Target, a glutaredoxin from Erysipelothrix: MTKIMMLTQDNCPKCMALKNYLELGLRNKYAEHIEVVKREDDPERFKSIALEHGIMATPVLIGGGEVLVDTNPSKVNAFFEKII

Starting antibody Fv: VH: EVQLVESGGGLVQPGGSLRLSCAASEFTISSYDMSWVRQAPGKGLEWVSVILSAGQTYYADSVKGRFTISRDSSKNTLYLQMNSLRAEDTAVYYCARLLGHLGAEYWGQGTLVTVSS VL: DIQMTQPPSPLFASVGDRVTITCRASQSIYDQLAWYQQKPGKAPKLLIYKADTLQSGVPSRFSGSGSETEFTLTISSLQPDDFATYYCQQYLLLPWTFGQGTKVEIK

A model of the two together, with the target as the first chain:
Amino acid sequence: MTKIMMLTQDNCPKCMALKNYLELGLRNKYAEHIEVVKREDDPERFKSIALEHGIMATPVLIGGGEVLVDTNPSKVNAFFEKII
Amino acid sequence: EVQLVESGGGLVQPGGSLRLSCAASEFTISSYDMSWVRQAPGKGLEWVSVILSAGQTYYADSVKGRFTISRDSSKNTLYLQMNSLRAEDTAVYYCARLLGHLGAEYWGQGTLVTVSS
Amino acid sequence: DIQMTQPPSPLFASVGDRVTITCRASQSIYDQLAWYQQKPGKAPKLLIYKADTLQSGVPSRFSGSGSETEFTLTISSLQPDDFATYYCQQYLLLPWTFGQGTKVEIK
Repeated sequence: MTKIMMLTQDNCPKCMALKNYLELGLRNKYAEHIEVVKREDDPERFKSIALEHGIMATPVLIGGGEVLVDTNPSKVNAFFEKII
Repeated sequence: EVQLVESGGGLVQPGGSLRLSCAASEFTISSYDMSWVRQAPGKGLEWVSVILSAGQTYYADSVKGRFTISRDSSKNTLYLQMNSLRAEDTAVYYCARLLGHLGAEYWGQGTLVTVSS
Repeated sequence: DIQMTQPPSPLFASVGDRVTITCRASQSIYDQLAWYQQKPGKAPKLLIYKADTLQSGVPSRFSGSGSETEFTLTISSLQPDDFATYYCQQYLLLPWTFGQGTKVEIK
């Protein structure tokens, strides 16, 4: 099963928007493909992944050899359709 | 044609309860995301609640813990149970069928709820 | 919460005028914006979604534009049927929020 990592954190309006889009816009269609890595819950793992991929901001989707930093709804939809 | 008909509005005292109904025709209510939107007299629109086709529910902060959105597939009807009503809940309540999450494409005529002593 | 701001009402116009109504979001909502028309005593009617996509059955004189924080609804040649109140709504982030409305009135 192809897995997508979602890097996220508290107090992040764009993180909440992505979560809302995944749940409401995409109706949780990809929920079982997503592993959430939250900075506050696992800071060492978050840092390791962010450093590996050169991530400077959240949210981010990582998977299938791709990194999506501009998580607007159109690009999120295209990202999952390409990889899944 | 798609129709939504609200009922159950009326005059109620603060602290009281009302249940609004929205009868749907020409589509199966459980196949769509359904929402309640209200409009205080002379004011703008305020989103109240949504139930997704899969059954998840969400509420505006102003009504959380007091209002419950639900549906009955056998009656093809959406409900809004309103408890602990306050004066600020006075509004016309519309039910709406959403175009996915992209906006409300079909609306009922609305039902007036007045909360006054 | 995302605040949606529309200019002060009313906006006075004559039949045939080009009417422009603006809407500003307090933070980026990408293109996740809908426009509604509401006439007195009636429910709102969806005109536009995704900022620029015309709902089926809506006259082509209506168009939408903008992205991120600034959005515009345009009526290219105002008709008598277009005197109404217009609301923008964002649907990116719960709670979904509406602008306060812009009423288009006869000059």

HC and LC mark the antibody's heavy and light chains, each numbered sequentially; residues without either label are the target's. All structures and binding outcomes here come from computation, not measurement.

The site is largely helical. Leu24 lies against HC Leu52, HC Tyr58, LC Leu94 and LC Trp96. Beside it, Glu23 hydrogen-bonds to HC Tyr58, and the loop residue Arg27 forms a salt bridge with HC Asp33. LC Tyr30 and LC Gln32 cover Pro73. Each variant is compared with its parent, the best design so far.

## Variant 1: LC 50 and 94

Following LC Lys50Arg and LC Leu94Phe, the complex shows impaired predicted binding. In the parent, LC Lys50 in CDR-L2 only grazes Ser74, while LC Leu94 in CDR-L3 rests on Leu24. The variant has no reliable pose, so its contacts are unknown. A rigid ring may crowd the Leu24 contact.

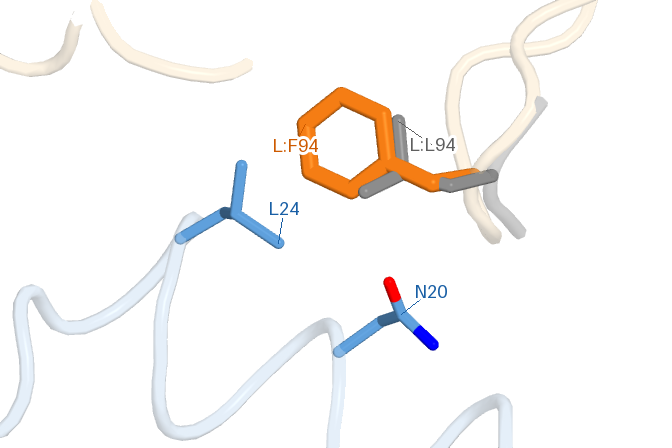
LC Leu94Phe near Asn20 and Leu24, overlaid on the parent's pose, with the old side chain gray, the new one orange and target residues blue. Each close-up shows one of several predicted models, with close polar atoms joined by dashes; the text goes by what most predictions agree on, which may be fewer bonds.

## Variant 2: LC 30 and 94

For LC Tyr30Ser with LC Leu94Phe, computed binding falls far below the parent's. LC Tyr30 in CDR-L1 lies against Asn72 and Pro73, and serine is probably too small to cover them. The pose is uncertain, however, and the recurring phenylalanine may share the blame.

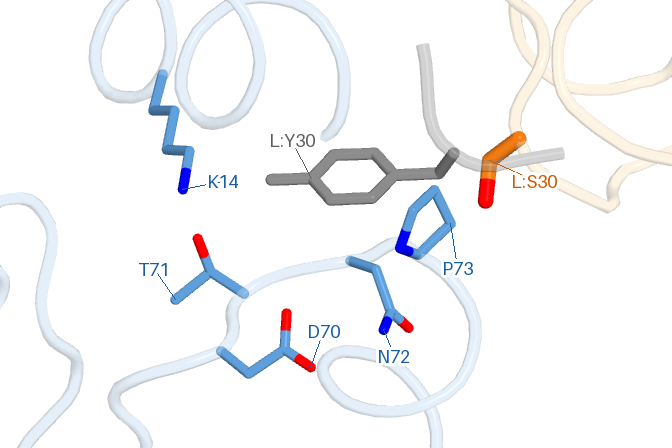
LC Tyr30Ser with Lys14, Asn72 and Pro73.

## Variant 3: HC 52 and 53

The replacements are HC Leu52Phe and HC Ser53Glu, and the predicted hold on the target is much looser. These CDR-H2 positions originally supply packing on Leu24 and a hydrogen bond to Arg27, respectively. Glutamate could in principle pair with arginine, but no dependable pose emerges; the two larger side chains may not fit.

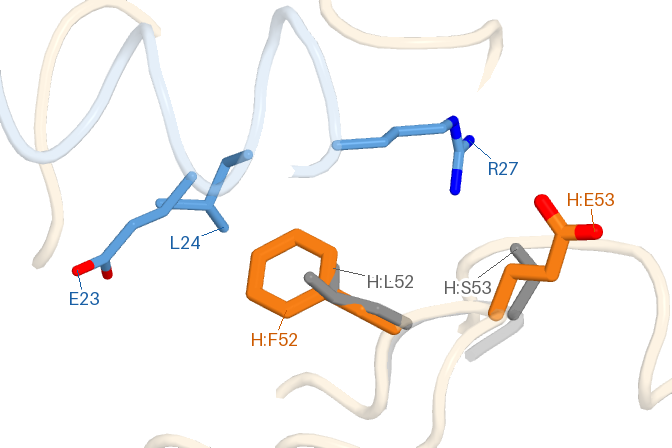
HC Leu52Phe and HC Ser53Glu near Glu23, Leu24 and Arg27, overlaid on the parent's pose.

## Variant 4: HC 101 and LC 30

In simulations, the variant with HC His101Tyr and LC Tyr30Leu binds far less favorably than the parent. HC His101 in CDR-H3 originally sits against Tyr21 and Gly25. The variant enlarges that ring and removes the one over Pro73. Either could matter, and the new arrangement is unresolved.

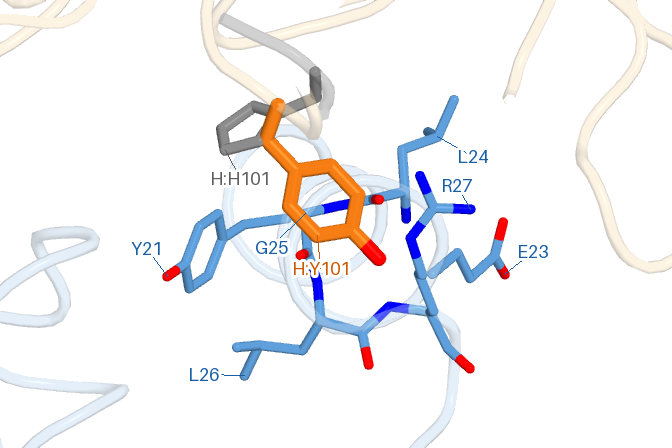
HC His101Tyr near Tyr21 and Gly25, overlaid on the parent's pose.

## Variant 5: HC 58 and LC 92

After HC Tyr58Phe and LC Leu92Tyr, predicted affinity is much lower. Phenylalanine lacks the hydroxyl that HC Tyr58 in CDR-H2 offers Glu23, and tyrosine adds bulk where LC Leu92 in CDR-L3 meets Ala17. Without a trustworthy pose, both explanations remain inferences.

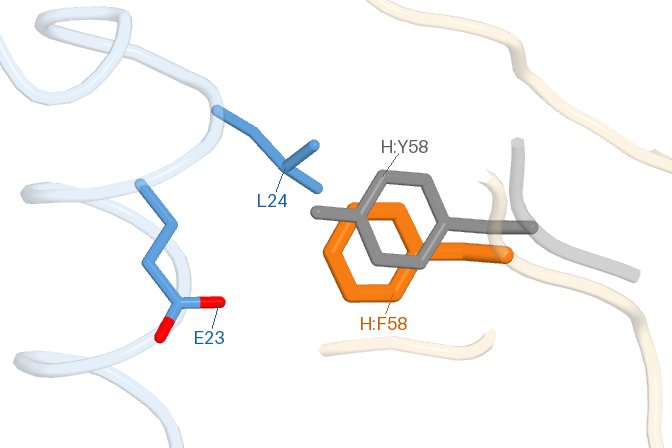
HC Tyr58Phe with Glu23 and Leu24.

## Variant 6: HC 100 and LC 93

Following HC Gly100Arg and LC Leu93Ile, the modelled complex shows greatly improved binding. HC Gly100 in CDR-H3 hardly reaches Arg27, whereas the arginine hydrogen-bonds to it through its backbone. In CDR-L3, LC Ile93 packs against Ala17, where the leucine touched Met16.

The effects spread. The HC Leu99 backbone also bonds to Arg27, HC Leu102 meets Leu24, and the LC Leu94 backbone bonds to Asn20. HC Ser53 releases Arg27, and HC His101 leaves Tyr21 and Gly25. The gain plausibly reflects resettled loops, though neither replacement can be credited alone. This variant becomes the parent.

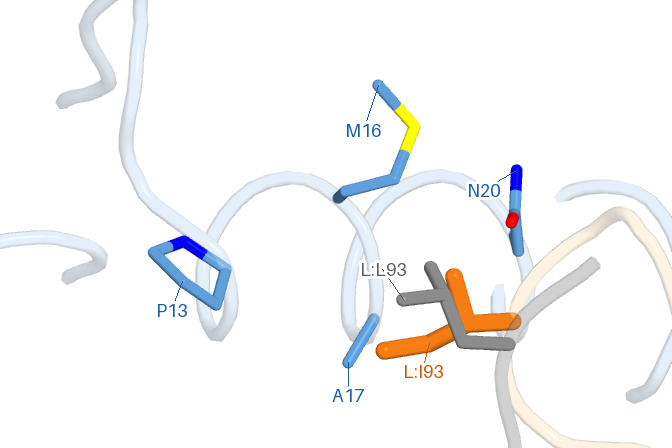
LC Leu93Ile with Met16, Ala17 and Asn20.

## Variant 7: HC 50 and LC 92

For HC Val50Ala with LC Leu92Phe, the computed result is a large loss in binding. Alanine gives up the faint contact of HC Val50, in CDR-H2, with Leu24. LC Phe92 keeps Ala17 and reaches Tyr21, but LC Leu94 loses its bond to Asn20 and LC Trp96 leaves Leu24. The ring may gain its contact by displacing the rest of CDR-L3.

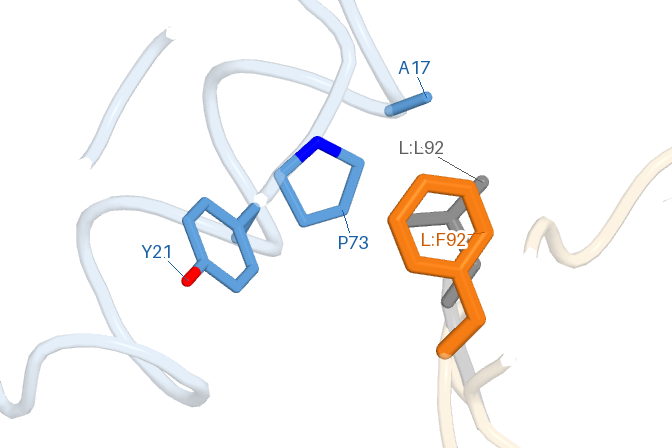
LC Leu92Phe with Ala17, Tyr21 and Pro73.

## Variant 8: HC 56 and LC 94

The replacements are HC Gln56Asn and LC Leu94Val, and the predicted hold is tighter. HC 56 in CDR-H2 only brushes Asn28 before and after. LC Val94 keeps the backbone bond to Asn20 but lacks the leucine's packing against Asn20 and Leu24. These contacts do not explain the gain. Both replacements carry forward into the new parent.

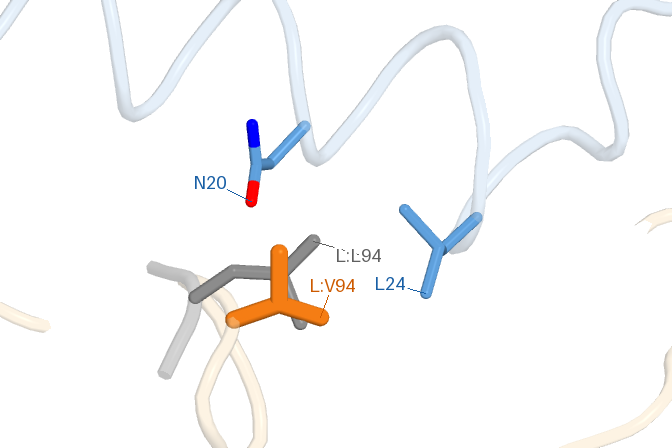
LC Leu94Val with Asn20 and Leu24.

## Variant 9: LC 32 and 92

In simulations, the variant with LC Gln32Ile and LC Leu92Gly binds much less favorably. Glycine removes the side chain covering Ala17, and branched isoleucine may not follow the path of LC Gln32, in CDR-L1, to Pro73. No convincing pose is available to test either idea.

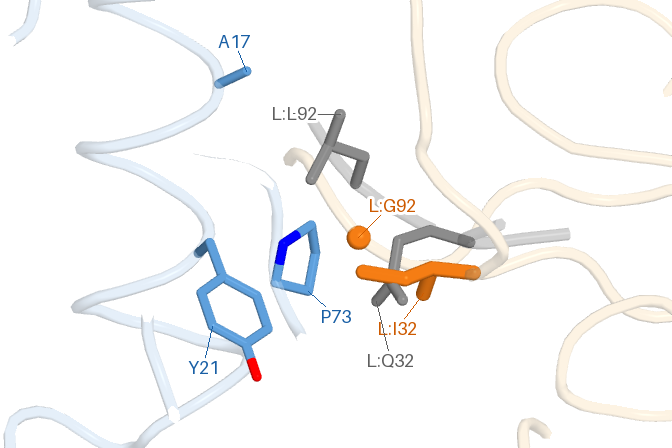
LC Leu92Gly and LC Gln32Ile near Ala17, Tyr21 and Pro73, overlaid on the parent's pose.

## Variant 10: HC 56 and 58

After HC Asn56Gln and HC Tyr58Leu, expected affinity is far lower. The restored glutamine hydrogen-bonds to Asn28, and HC Leu102 gains packing on Arg27. HC Leu58 still touches Leu24 but cannot bond to Glu23. Together with variant 5, this suggests that the tyrosine's hydroxyl matters, although the reversal at HC 56 may also contribute.

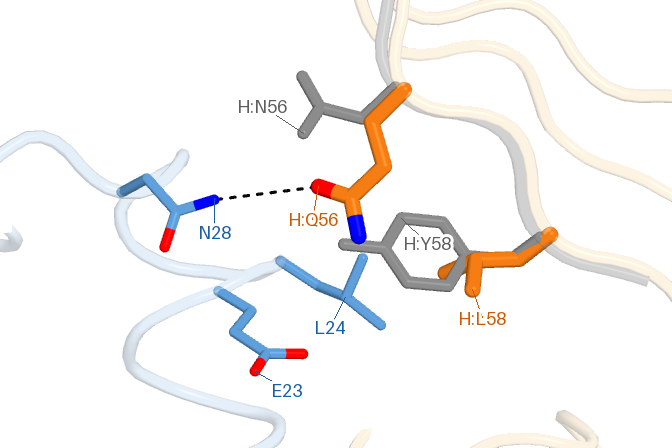
HC Tyr58Leu and HC Asn56Gln with Glu23, Leu24 and Asn28.

## Variant 11: HC 102 and LC 30

Following HC Leu102Arg and LC Tyr30His, predicted binding is severely impaired, and the pose is indeterminate. Arginine puts a positive charge at a hydrophobic contact with Leu24, near the likewise positive Arg27. Histidine offers Asn72 and Pro73 a smaller, more polar ring. Either could be costly.

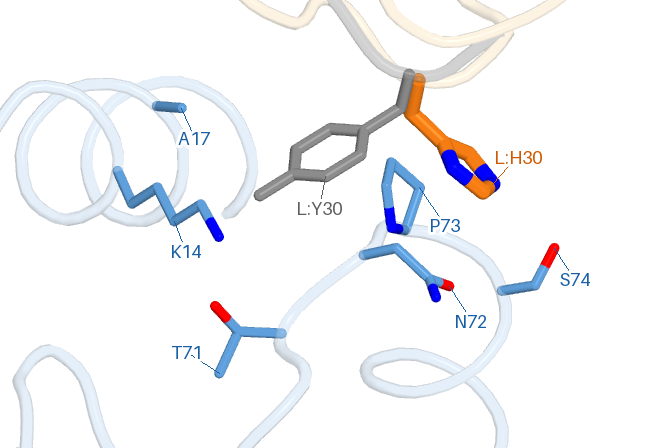
LC Tyr30His near Asn72 and Pro73, overlaid on the parent's pose.

## Variant 12: HC 52 and 102

For HC Leu52Asn with HC Leu102Trp, modelled binding falls well short of the parent's. Both leucines pack against Leu24, and neither successor does. The binder shifts, with HC Asn52 bonding to the backbone of Arg27 and HC Trp102 just skimming Asn77. The new hydrogen bond apparently cannot make up for the lost hydrophobic packing.

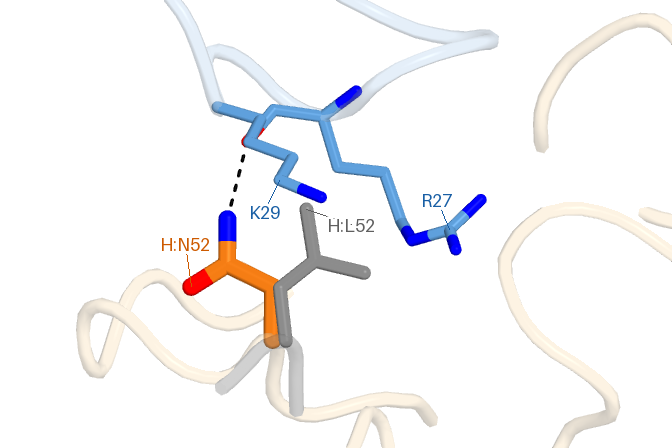
HC Leu52Asn with Arg27 and Lys29, the parent overlaid on the variant's pose.

## Variant 13: HC 99 and LC 30

The replacements are HC Leu99Glu and LC Tyr30Ile, and the computed hold is far looser. In the current parent, HC Leu99 in CDR-H3 has only marginal contact with Arg27. Glutamate offers a complementary charge, but no credible pose supports a salt bridge. Losing the ring over Asn72 and Pro73 could account for the result.

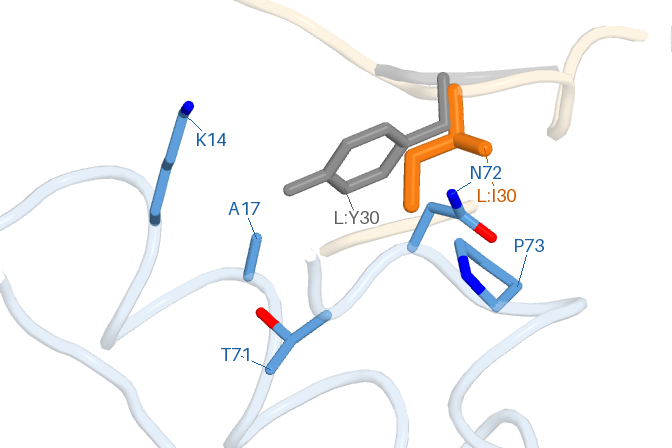
LC Tyr30Ile near Lys14, Asn72 and Pro73, overlaid on the parent's pose.

## Variant 14: LC 32 and 94

In simulations, the variant with LC Gln32Phe and LC Val94Phe binds far less favorably and has no well-defined pose. Rings replace the glutamine on Pro73 and the valine whose backbone bonds to Asn20. All three variants carrying LC Phe94 fare worse, each with a different partner, which suggests limited room there.

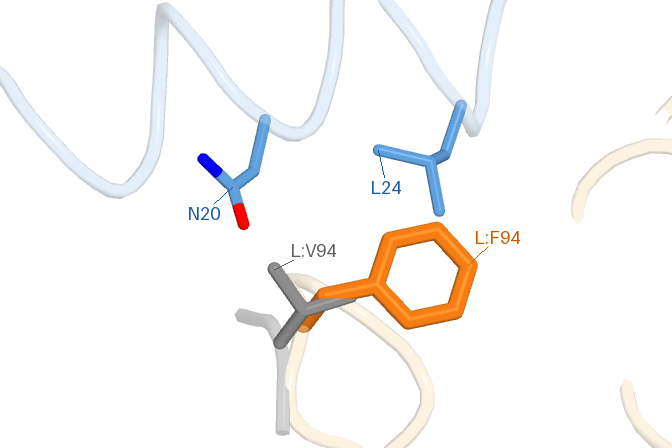
LC Val94Phe near Asn20 and Leu24, overlaid on the parent's pose.

## Variant 15: LC 27 and 30

After LC Gln27Val and LC Tyr30Met, predicted affinity drops sharply. LC Gln27 in CDR-L1 only skirts Pro13, so the tyrosine is the likelier loss. Flexible methionine lacks the flat aromatic face that stacks well on proline, though the uncertain pose leaves this unconfirmed.

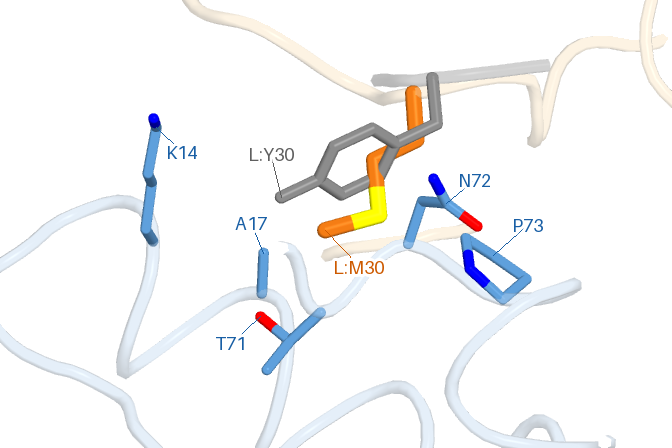
LC Tyr30Met with Lys14, Asn72 and Pro73.

## Variant 16: HC 52 and LC 30

Following HC Leu52Met and LC Tyr30Ile, the complex shows much weaker computed binding and cannot be placed reliably. Both new residues are hydrophobic, but they change the shapes presented to Leu24 and Pro73. Hydrophobicity alone seems insufficient at one or both positions.

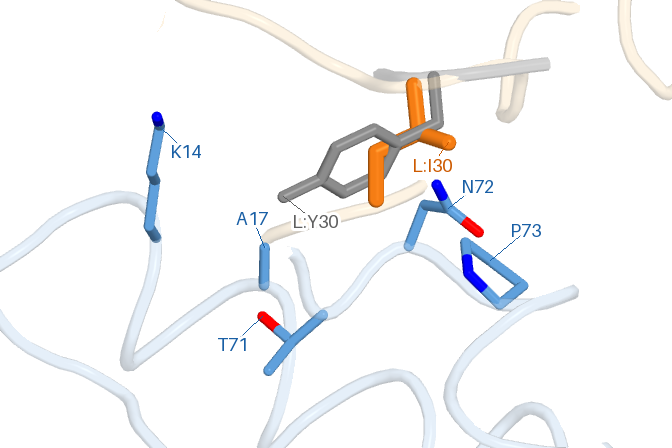
LC Tyr30Ile with Ala17, Asn72 and Pro73.

## Variant 17: HC 99 and LC 33

For HC Leu99Met with LC Leu33Phe, the predicted result is a gain in binding over the parent. HC Met99 makes a backbone hydrogen bond to Arg27 where the leucine's contact was marginal, and HC Leu102 now packs against Arg27 too. LC 33 in CDR-L1 has no persistent target contact in either form, so any effect is presumably indirect. The pair may help position CDR-H3, and both replacements are kept.

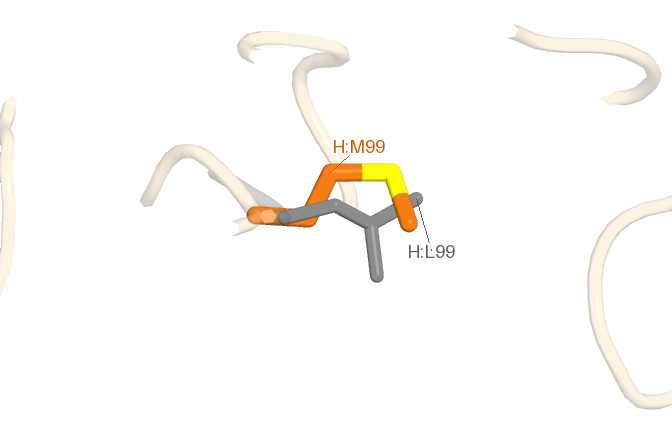
HC Leu99Met, with no target residue close enough to be drawn.

## What the target wants

Variant 17 is the best design overall: VH: EVQLVESGGGLVQPGGSLRLSCAASEFTISSYDMSWVRQAPGKGLEWVSVILSAGNTYYADSVKGRFTISRDSSKNTLYLQMNSLRAEDTAVYYCARLMRHLGAEYWGQGTLVTVSS VL: DIQMTQPPSPLFASVGDRVTITCRASQSIYDQFAWYQQKPGKAPKLLIYKADTLQSGVPSRFSGSGSETEFTLTISSLQPDDFATYYCQQYLIVPWTFGQGTKVEIK

It carries HC Gln56Asn, HC Leu99Met, HC Gly100Arg, LC Leu33Phe, LC Leu93Ile and LC Leu94Val. Its interface is modelled with confidence, and its predicted binding is far better than the starting design's.

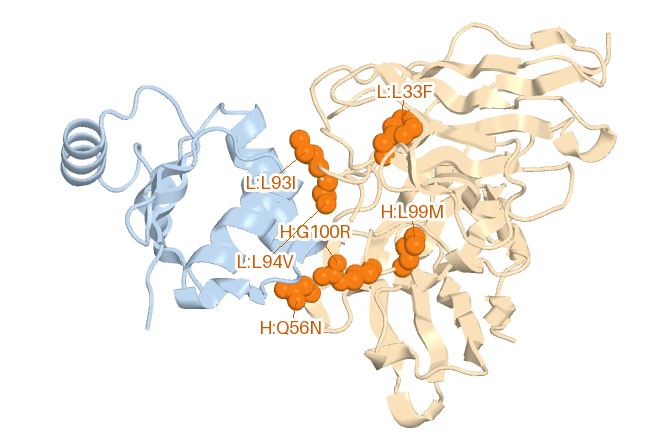
The whole final complex, target pale blue and binder pale orange, with side chains that differ from the start as orange spheres.

Because replacements come in pairs, preferences at single positions are inferred. The predictions favor a hydrophobic enclosure for Leu24, built from HC Leu52, HC Tyr58, HC Leu102, LC Trp96 and a compact LC Val94, which touches Leu24 in the final model. Polar anchors surround it. HC Tyr58 bonds to Glu23, the LC 94 backbone bonds to Asn20, and Arg27 is held by HC Asp33 and the backbones of HC Met99 and HC Arg100.

Ala17 is best served by the medium aliphatic side chains LC Leu92 and LC Ile93. Pro73 favors LC Tyr30, whose every replacement accompanies a large predicted loss, and LC Gln32, which also reaches Tyr21 in the final model.

The predictions disfavor rings at LC 92 or LC 94, glycine at LC 92, loss of the HC Tyr58 hydroxyl, and exchanging the leucines at HC 52 and HC 102 for polar or bulkier residues. They give no support to adding glutamates around Arg27, and instead favor reaching it through the CDR-H3 backbone while keeping the packing on Leu24 and Pro73 intact.